A leucine on a helix near the start of the target chain sat in the middle of this site, with three binder side chains gathered around it. The target was a C40 family peptidase from Micromonosporaceae, possibly a single domain of it, and the binder was a nanobody. Nothing was measured in a lab: every structure and every effect came from computer prediction.

Target sequence: MVSFALAQVGKRYVYATSGPNTYDCSGLVAAAYAKVGIKLPHQSEQIAAKGRRVPSGQWMPGDVIHTSGHVAIYIGGGKMVEAANPSSGVRVAPVRGGTAYRFL

Starting nanobody: QVQLQESGGGLVQAGGSLRLSCAASGHISDNYAMGWFRQAPGKEREFVGAIFWLVGYTSYADSVKDRFTISRDNAKNTVYLEMNNLKPEDTAVYYCAAIRLGLGDISDPANAAYWGQGTQVTVSS

Numbering runs sequentially along each chain, without an antibody scheme. That leucine was the target's L6, and it shared its helix with V2, S3, F4, A7 and Q8. A loop carrying V9 and K11 followed, while I75, K79 and V92 lay on nearby strands. The nanobody's CDR2 covered L6 and its surroundings, and CDR3 met the end of the helix. Each mutant was compared with the parent, the best design up to that point.

We begin in CDR3 with L101I+L103Y. The binder's L101 had grazed target L6, A7 and V9, and L103 had grazed A7. The predicted effect was strongly negative, and no reliable pose emerged. Branching near the backbone at 101 or a bulky ring at 103 may have disturbed the loop, but the two swaps could not be separated.

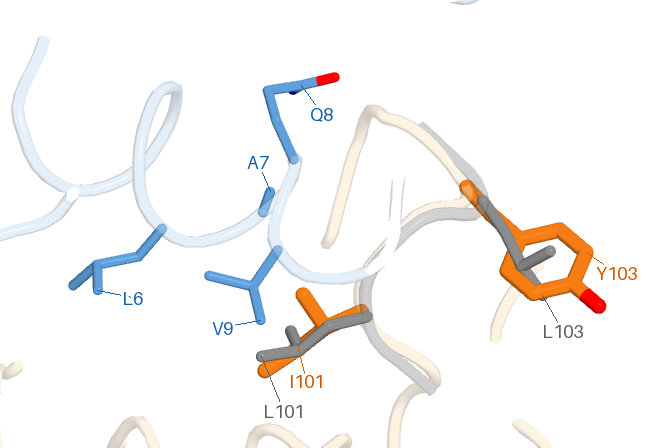
L101I+L103Y near target L6, A7, Q8 and V9, with old side chains in gray, new ones in orange and target residues in blue. In every panel, a dashed line is a polar contact in that particular model; the text counts only contacts that most of the models share.

F52S changed a CDR2 phenylalanine that rested against target S3 and L6. Predicted affinity was far lower, and the model could not place the binder with confidence. A small, polar serine probably could not replace the broad nonpolar cover that the ring gave the helix.

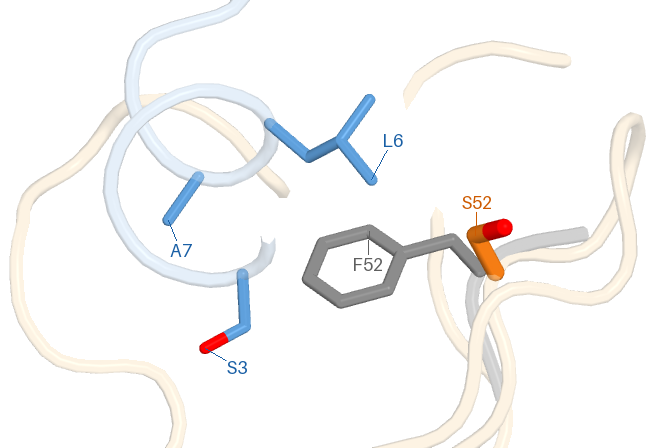
F52S laid onto the parent's pose, with target S3, L6 and A7.

In CDR1, N31E replaced an asparagine in faint contact with target V9. Here the predicted effect was negative, and the pose became uncertain. A charge beside a nonpolar valine may have been unwelcome, though so light a contact explains little.

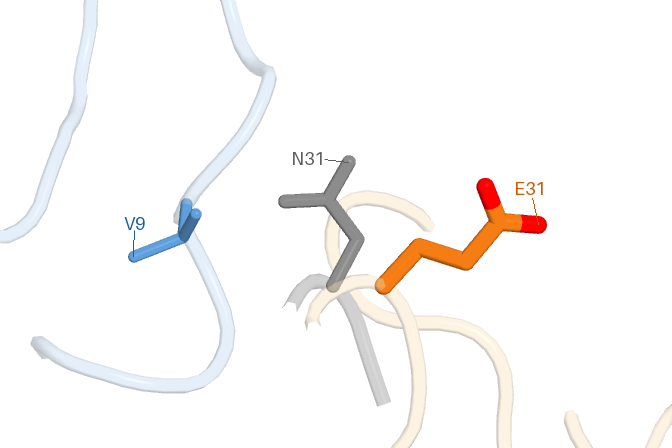
N31E beside target V9.

L101P altered only the leucine that brushed target L6, A7 and V9. This mutant had much lower predicted affinity and no dependable pose. Proline restricts the backbone, and it may have bent the loop just before the binder's G102, whose backbone hydrogen-bonded to target A7 and V9.

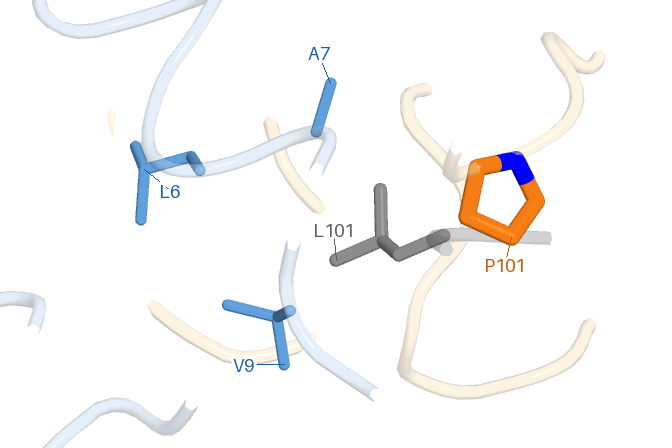
L101P with target L6, A7 and V9.

Farther along CDR3, A110R put a long, positive side chain in place of an alanine that had no lasting target contact. Predicted affinity was essentially unchanged. The arginine found no partner either, presumably because it lay away from the interface.

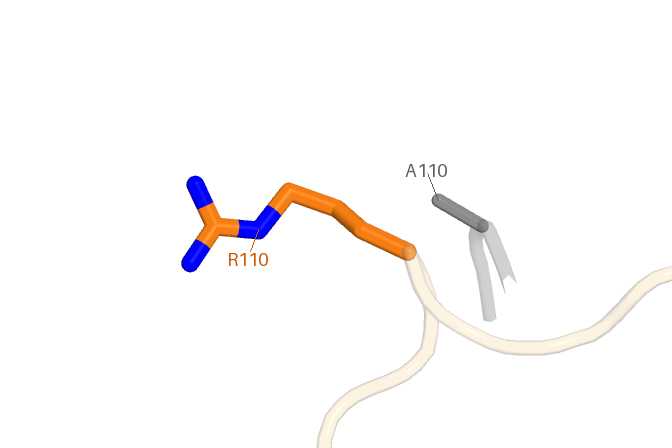
A110R, with no target residue close enough to draw.

A113K swapped another CDR3 alanine that stood clear of the target. The predicted effect was neutral. The lysine also stayed clear, so its charge apparently had nothing to act on.

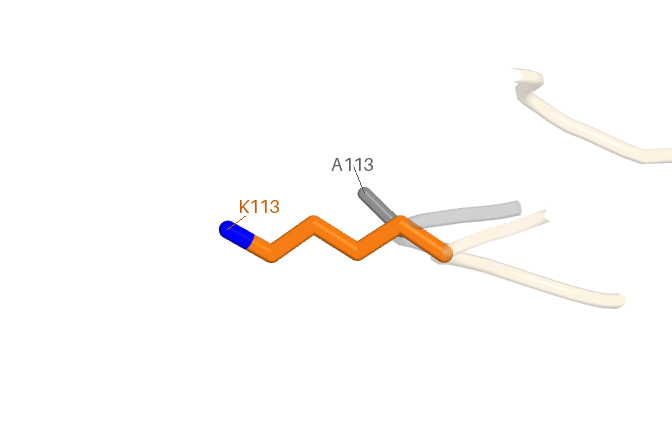
A113K, with no target residue within drawing range.

Back in CDR2, L54E replaced a leucine lying against target V92. Predicted affinity stayed about level, and the parent was retained. The glutamate lost that contact and formed no steady salt bridge with nearby target K79. The leucine's packing therefore seemed to contribute little.

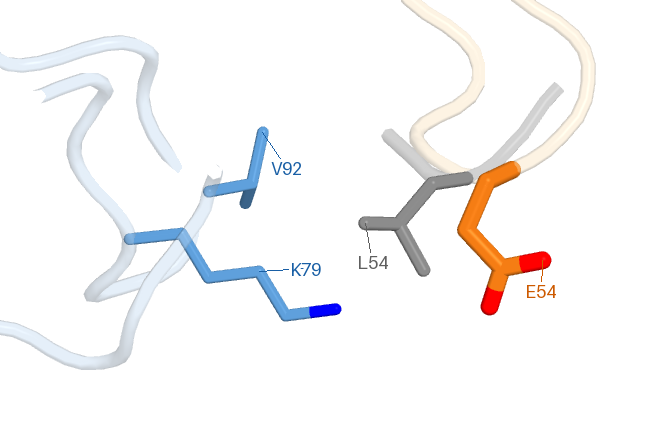
L54E near target K79 and V92.

S59D changed a CDR2 serine that only just reached target S3. The predicted effect was positive, and this mutant became the parent. The aspartate fitted against S3 and hydrogen-bonded to it. Its carboxylate, reaching farther than the serine's hydroxyl, probably made a good acceptor for this polar spot on the helix.

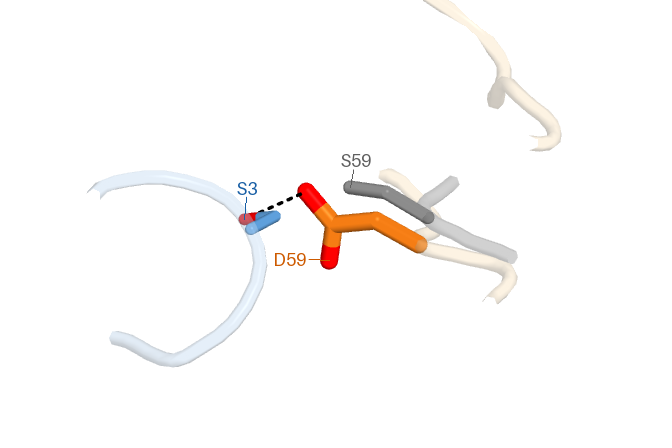
S59D next to target S3.

V55Y altered the CDR2 valine nestled among target L6, I75 and V92. Predicted affinity fell sharply, and no trustworthy pose was found. A tyrosine was likely too large for the nonpolar hollow that these residues formed.

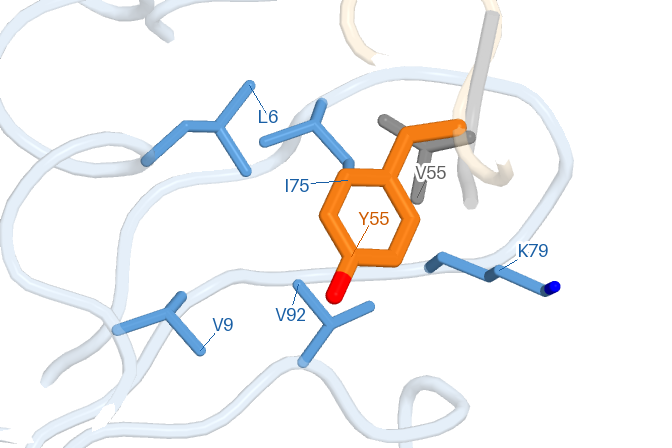
V55Y among target L6, V9, I75, K79 and V92.

G104P replaced a CDR3 glycine that skimmed target A7, Q8 and K11. The predicted effect was strongly negative, leaving the pose unresolved. In this loop, with leucine at 103, proline may have imposed a shape that fitted the target poorly.

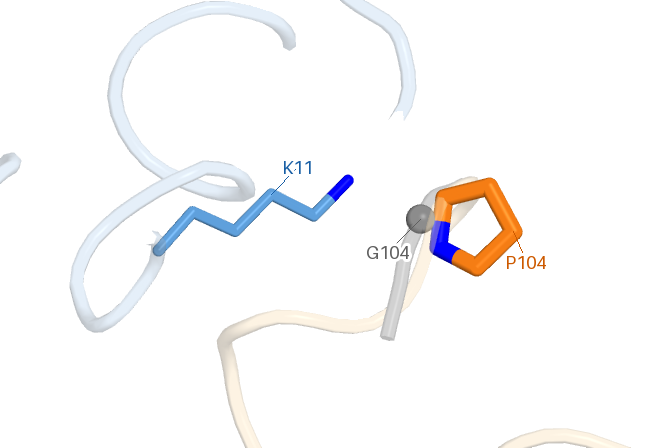
G104P near target K11.

L103V+A113N paired two CDR3 swaps, at a leucine that grazed target A7 and an alanine out of contact. Predicted affinity was higher, and both were carried forward. V103 lightly touched A7 and now K11, while N113 remained off the target. The valine was the likelier cause, given its location, but neither swap was tested alone and such slight contacts do not explain the gain.

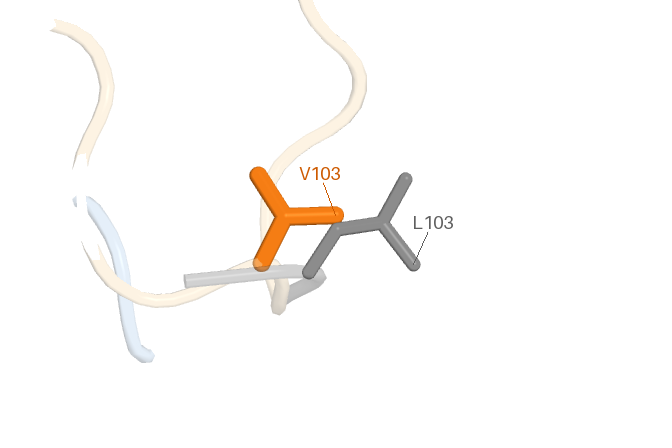
L103V, with no target residue near enough to be shown.

V55Y was then made in this new parent, where the valine still met target L6, I75 and V92. The predicted effect was again strongly negative. This time the binder shifted, and the tyrosine kept only the contact with V92. That supported the idea that the ring could not fit where the valine had.

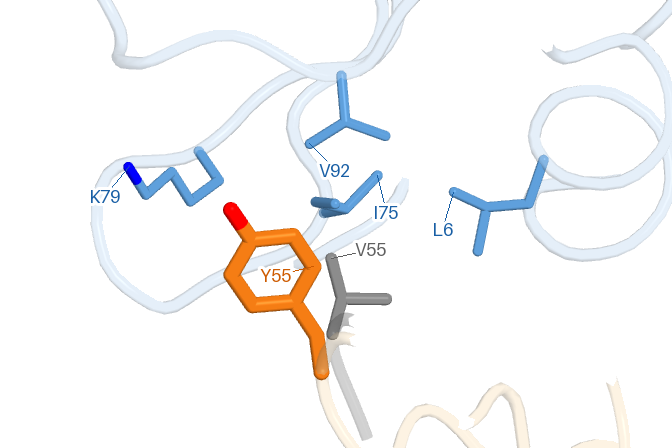
V55Y with target L6, I75, K79 and V92.

D59H+G102V changed the aspartate bonded to target S3 and the glycine whose backbone bonded to target A7 and V9. Predicted affinity was far lower, with no credible pose. Histidine may have lost the S3 bond, and a side chain at 102 may have crowded the close backbone approach. Either could have been enough.

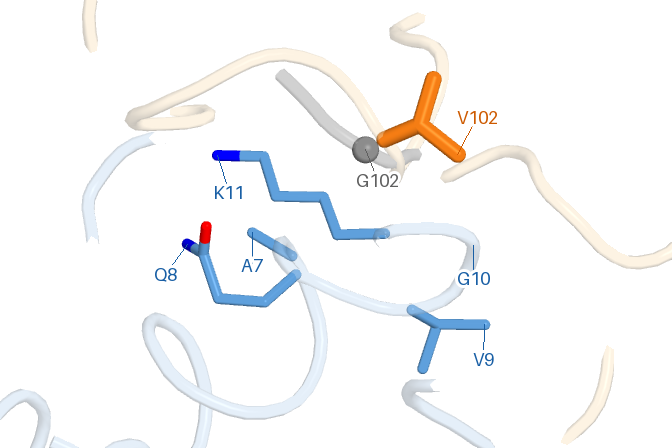
G102V laid onto the parent's pose, with target A7, Q8, V9, G10 and K11.

G104P came up again, now following V103, at a glycine that brushed only target A7. The predicted effect was positive, and the proline joined the parent. P104 made light contact with target F4, Q8 and K11, and the backbone of V103 gained a hydrogen bond to Q8. Proline probably held the loop in a shape that offered its backbone to the helix. The same swap had been harmful before L103V+A113N, so its value depended on context, most plausibly on the residue next door.

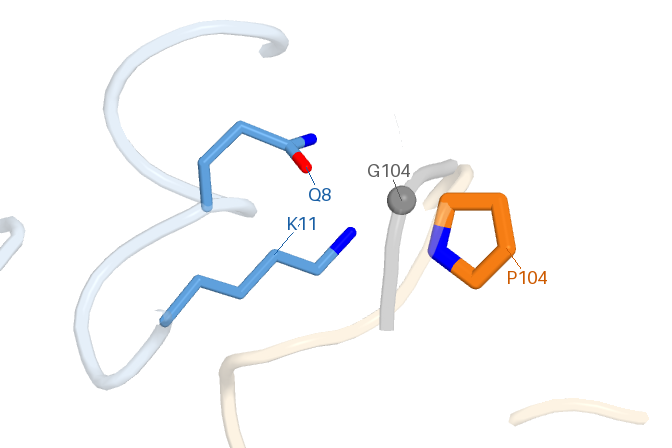
G104P beside target Q8 and K11.

V103G removed the side chain from a valine whose backbone now bonded to both target A7 and Q8. Much lower predicted affinity followed. The glycine lost both bonds and merely skimmed A7 and K11. Although those bonds came from the backbone, the branched side chain had probably helped keep it in position.

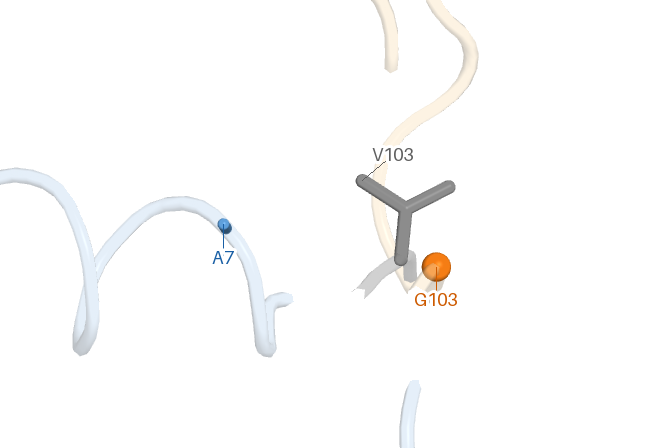
V103G near target A7.

Y57A trimmed a CDR2 tyrosine that lay across target V2, S3 and L6. For this mutant the predicted effect was negative. Alanine kept only a faint touch on L6, suggesting that the ring's wide coverage of the helix had mattered.

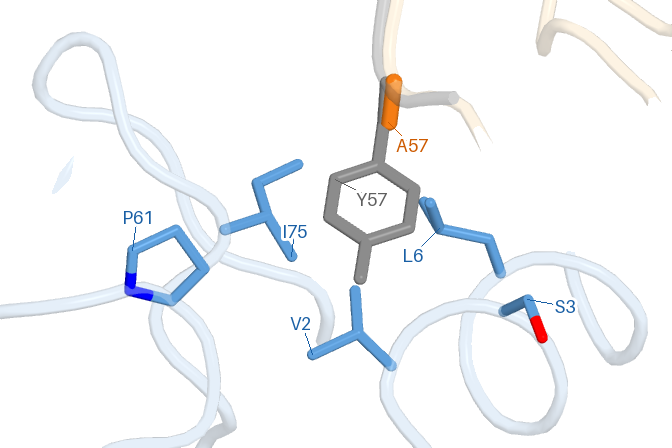
Y57A with target V2, S3, L6, P61 and I75.

V103L+P104G restored the starting residues where valine had bonded to target A7 and Q8 and proline had grazed F4, Q8 and K11. Predicted affinity dropped a long way. L103 had no stable contact, and G104 just reached A7. The loss fitted the view that valine and proline shaped the loop together.

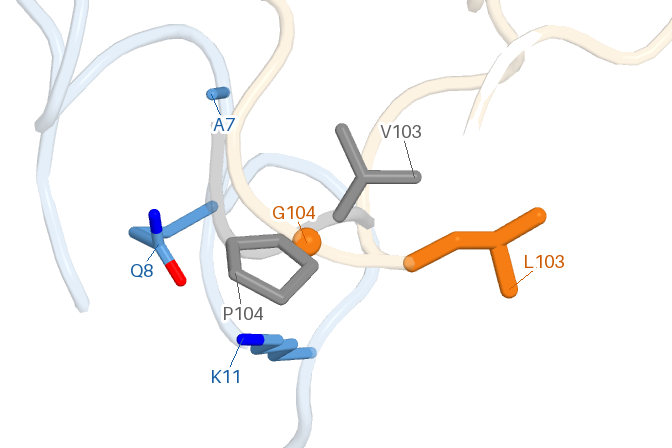
V103L+P104G near target A7, Q8 and K11.

V55I+G102L enlarged both the valine among target L6, I75 and V92 and the glycine bonded to target A7 and V9. The predicted effect was strongly negative, and the model settled on no reliable pose. Crowding at 102 was a plausible cause, as in the other mutant that added a side chain there, but the isoleucine may have contributed too.

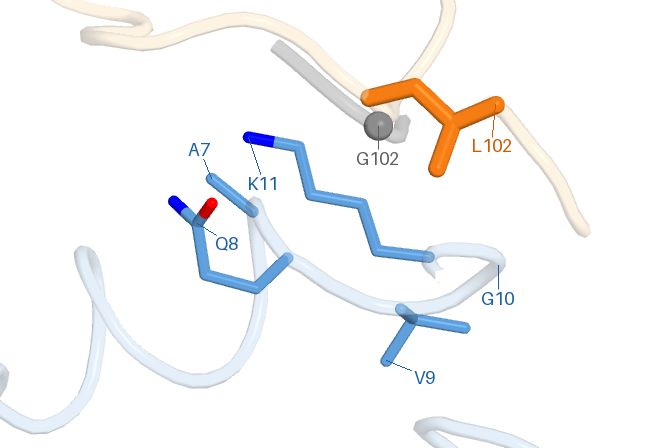
G102L with target A7, Q8, V9, G10 and K11.

The best design overall carried S59D+L103V+G104P+A113N. Its predicted affinity was far higher than that of the starting nanobody, and its interface was modelled with confidence.

Final nanobody: QVQLQESGGGLVQAGGSLRLSCAASGHISDNYAMGWFRQAPGKEREFVGAIFWLVGYTDYADSVKDRFTISRDNAKNTVYLEMNNLKPEDTAVYYCAAIRLGVPDISDPANANYWGQGTQVTVSS

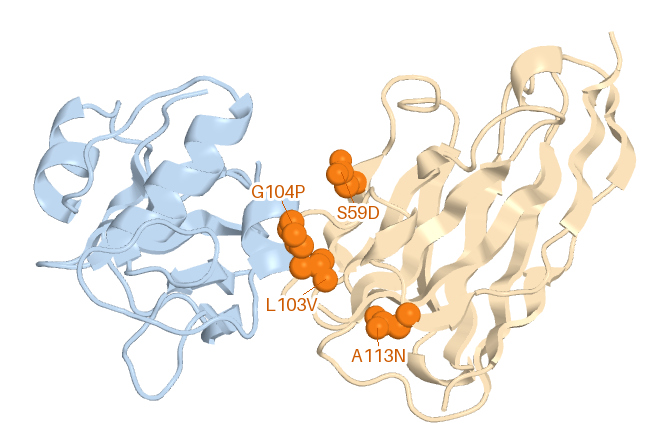
The whole final complex, with the target in pale blue, the binder in pale orange and side chains that differ from the start as orange spheres.

So what did this target want from a binder? In CDR2, the predictions favored aromatic rings at 52 and 57 over target S3 and L6, a compact valine at 55 among L6, I75 and V92, and an aspartate at 59 to hydrogen-bond with S3. In CDR3, they favored leucine at 101 against target V9, followed by glycine, valine and proline, a run that presented the backbone to A7, Q8 and V9. Binder positions 54, 110 and 113 tolerated the charged residues tried there.

The predictions argued against shrinking either ring, and against tyrosine at 55, glutamate at 31, proline at 101 or glycine at 103. They also disfavored proline at 104 when leucine preceded it. Side chains at 102 looked risky, though they were only ever tried alongside another swap.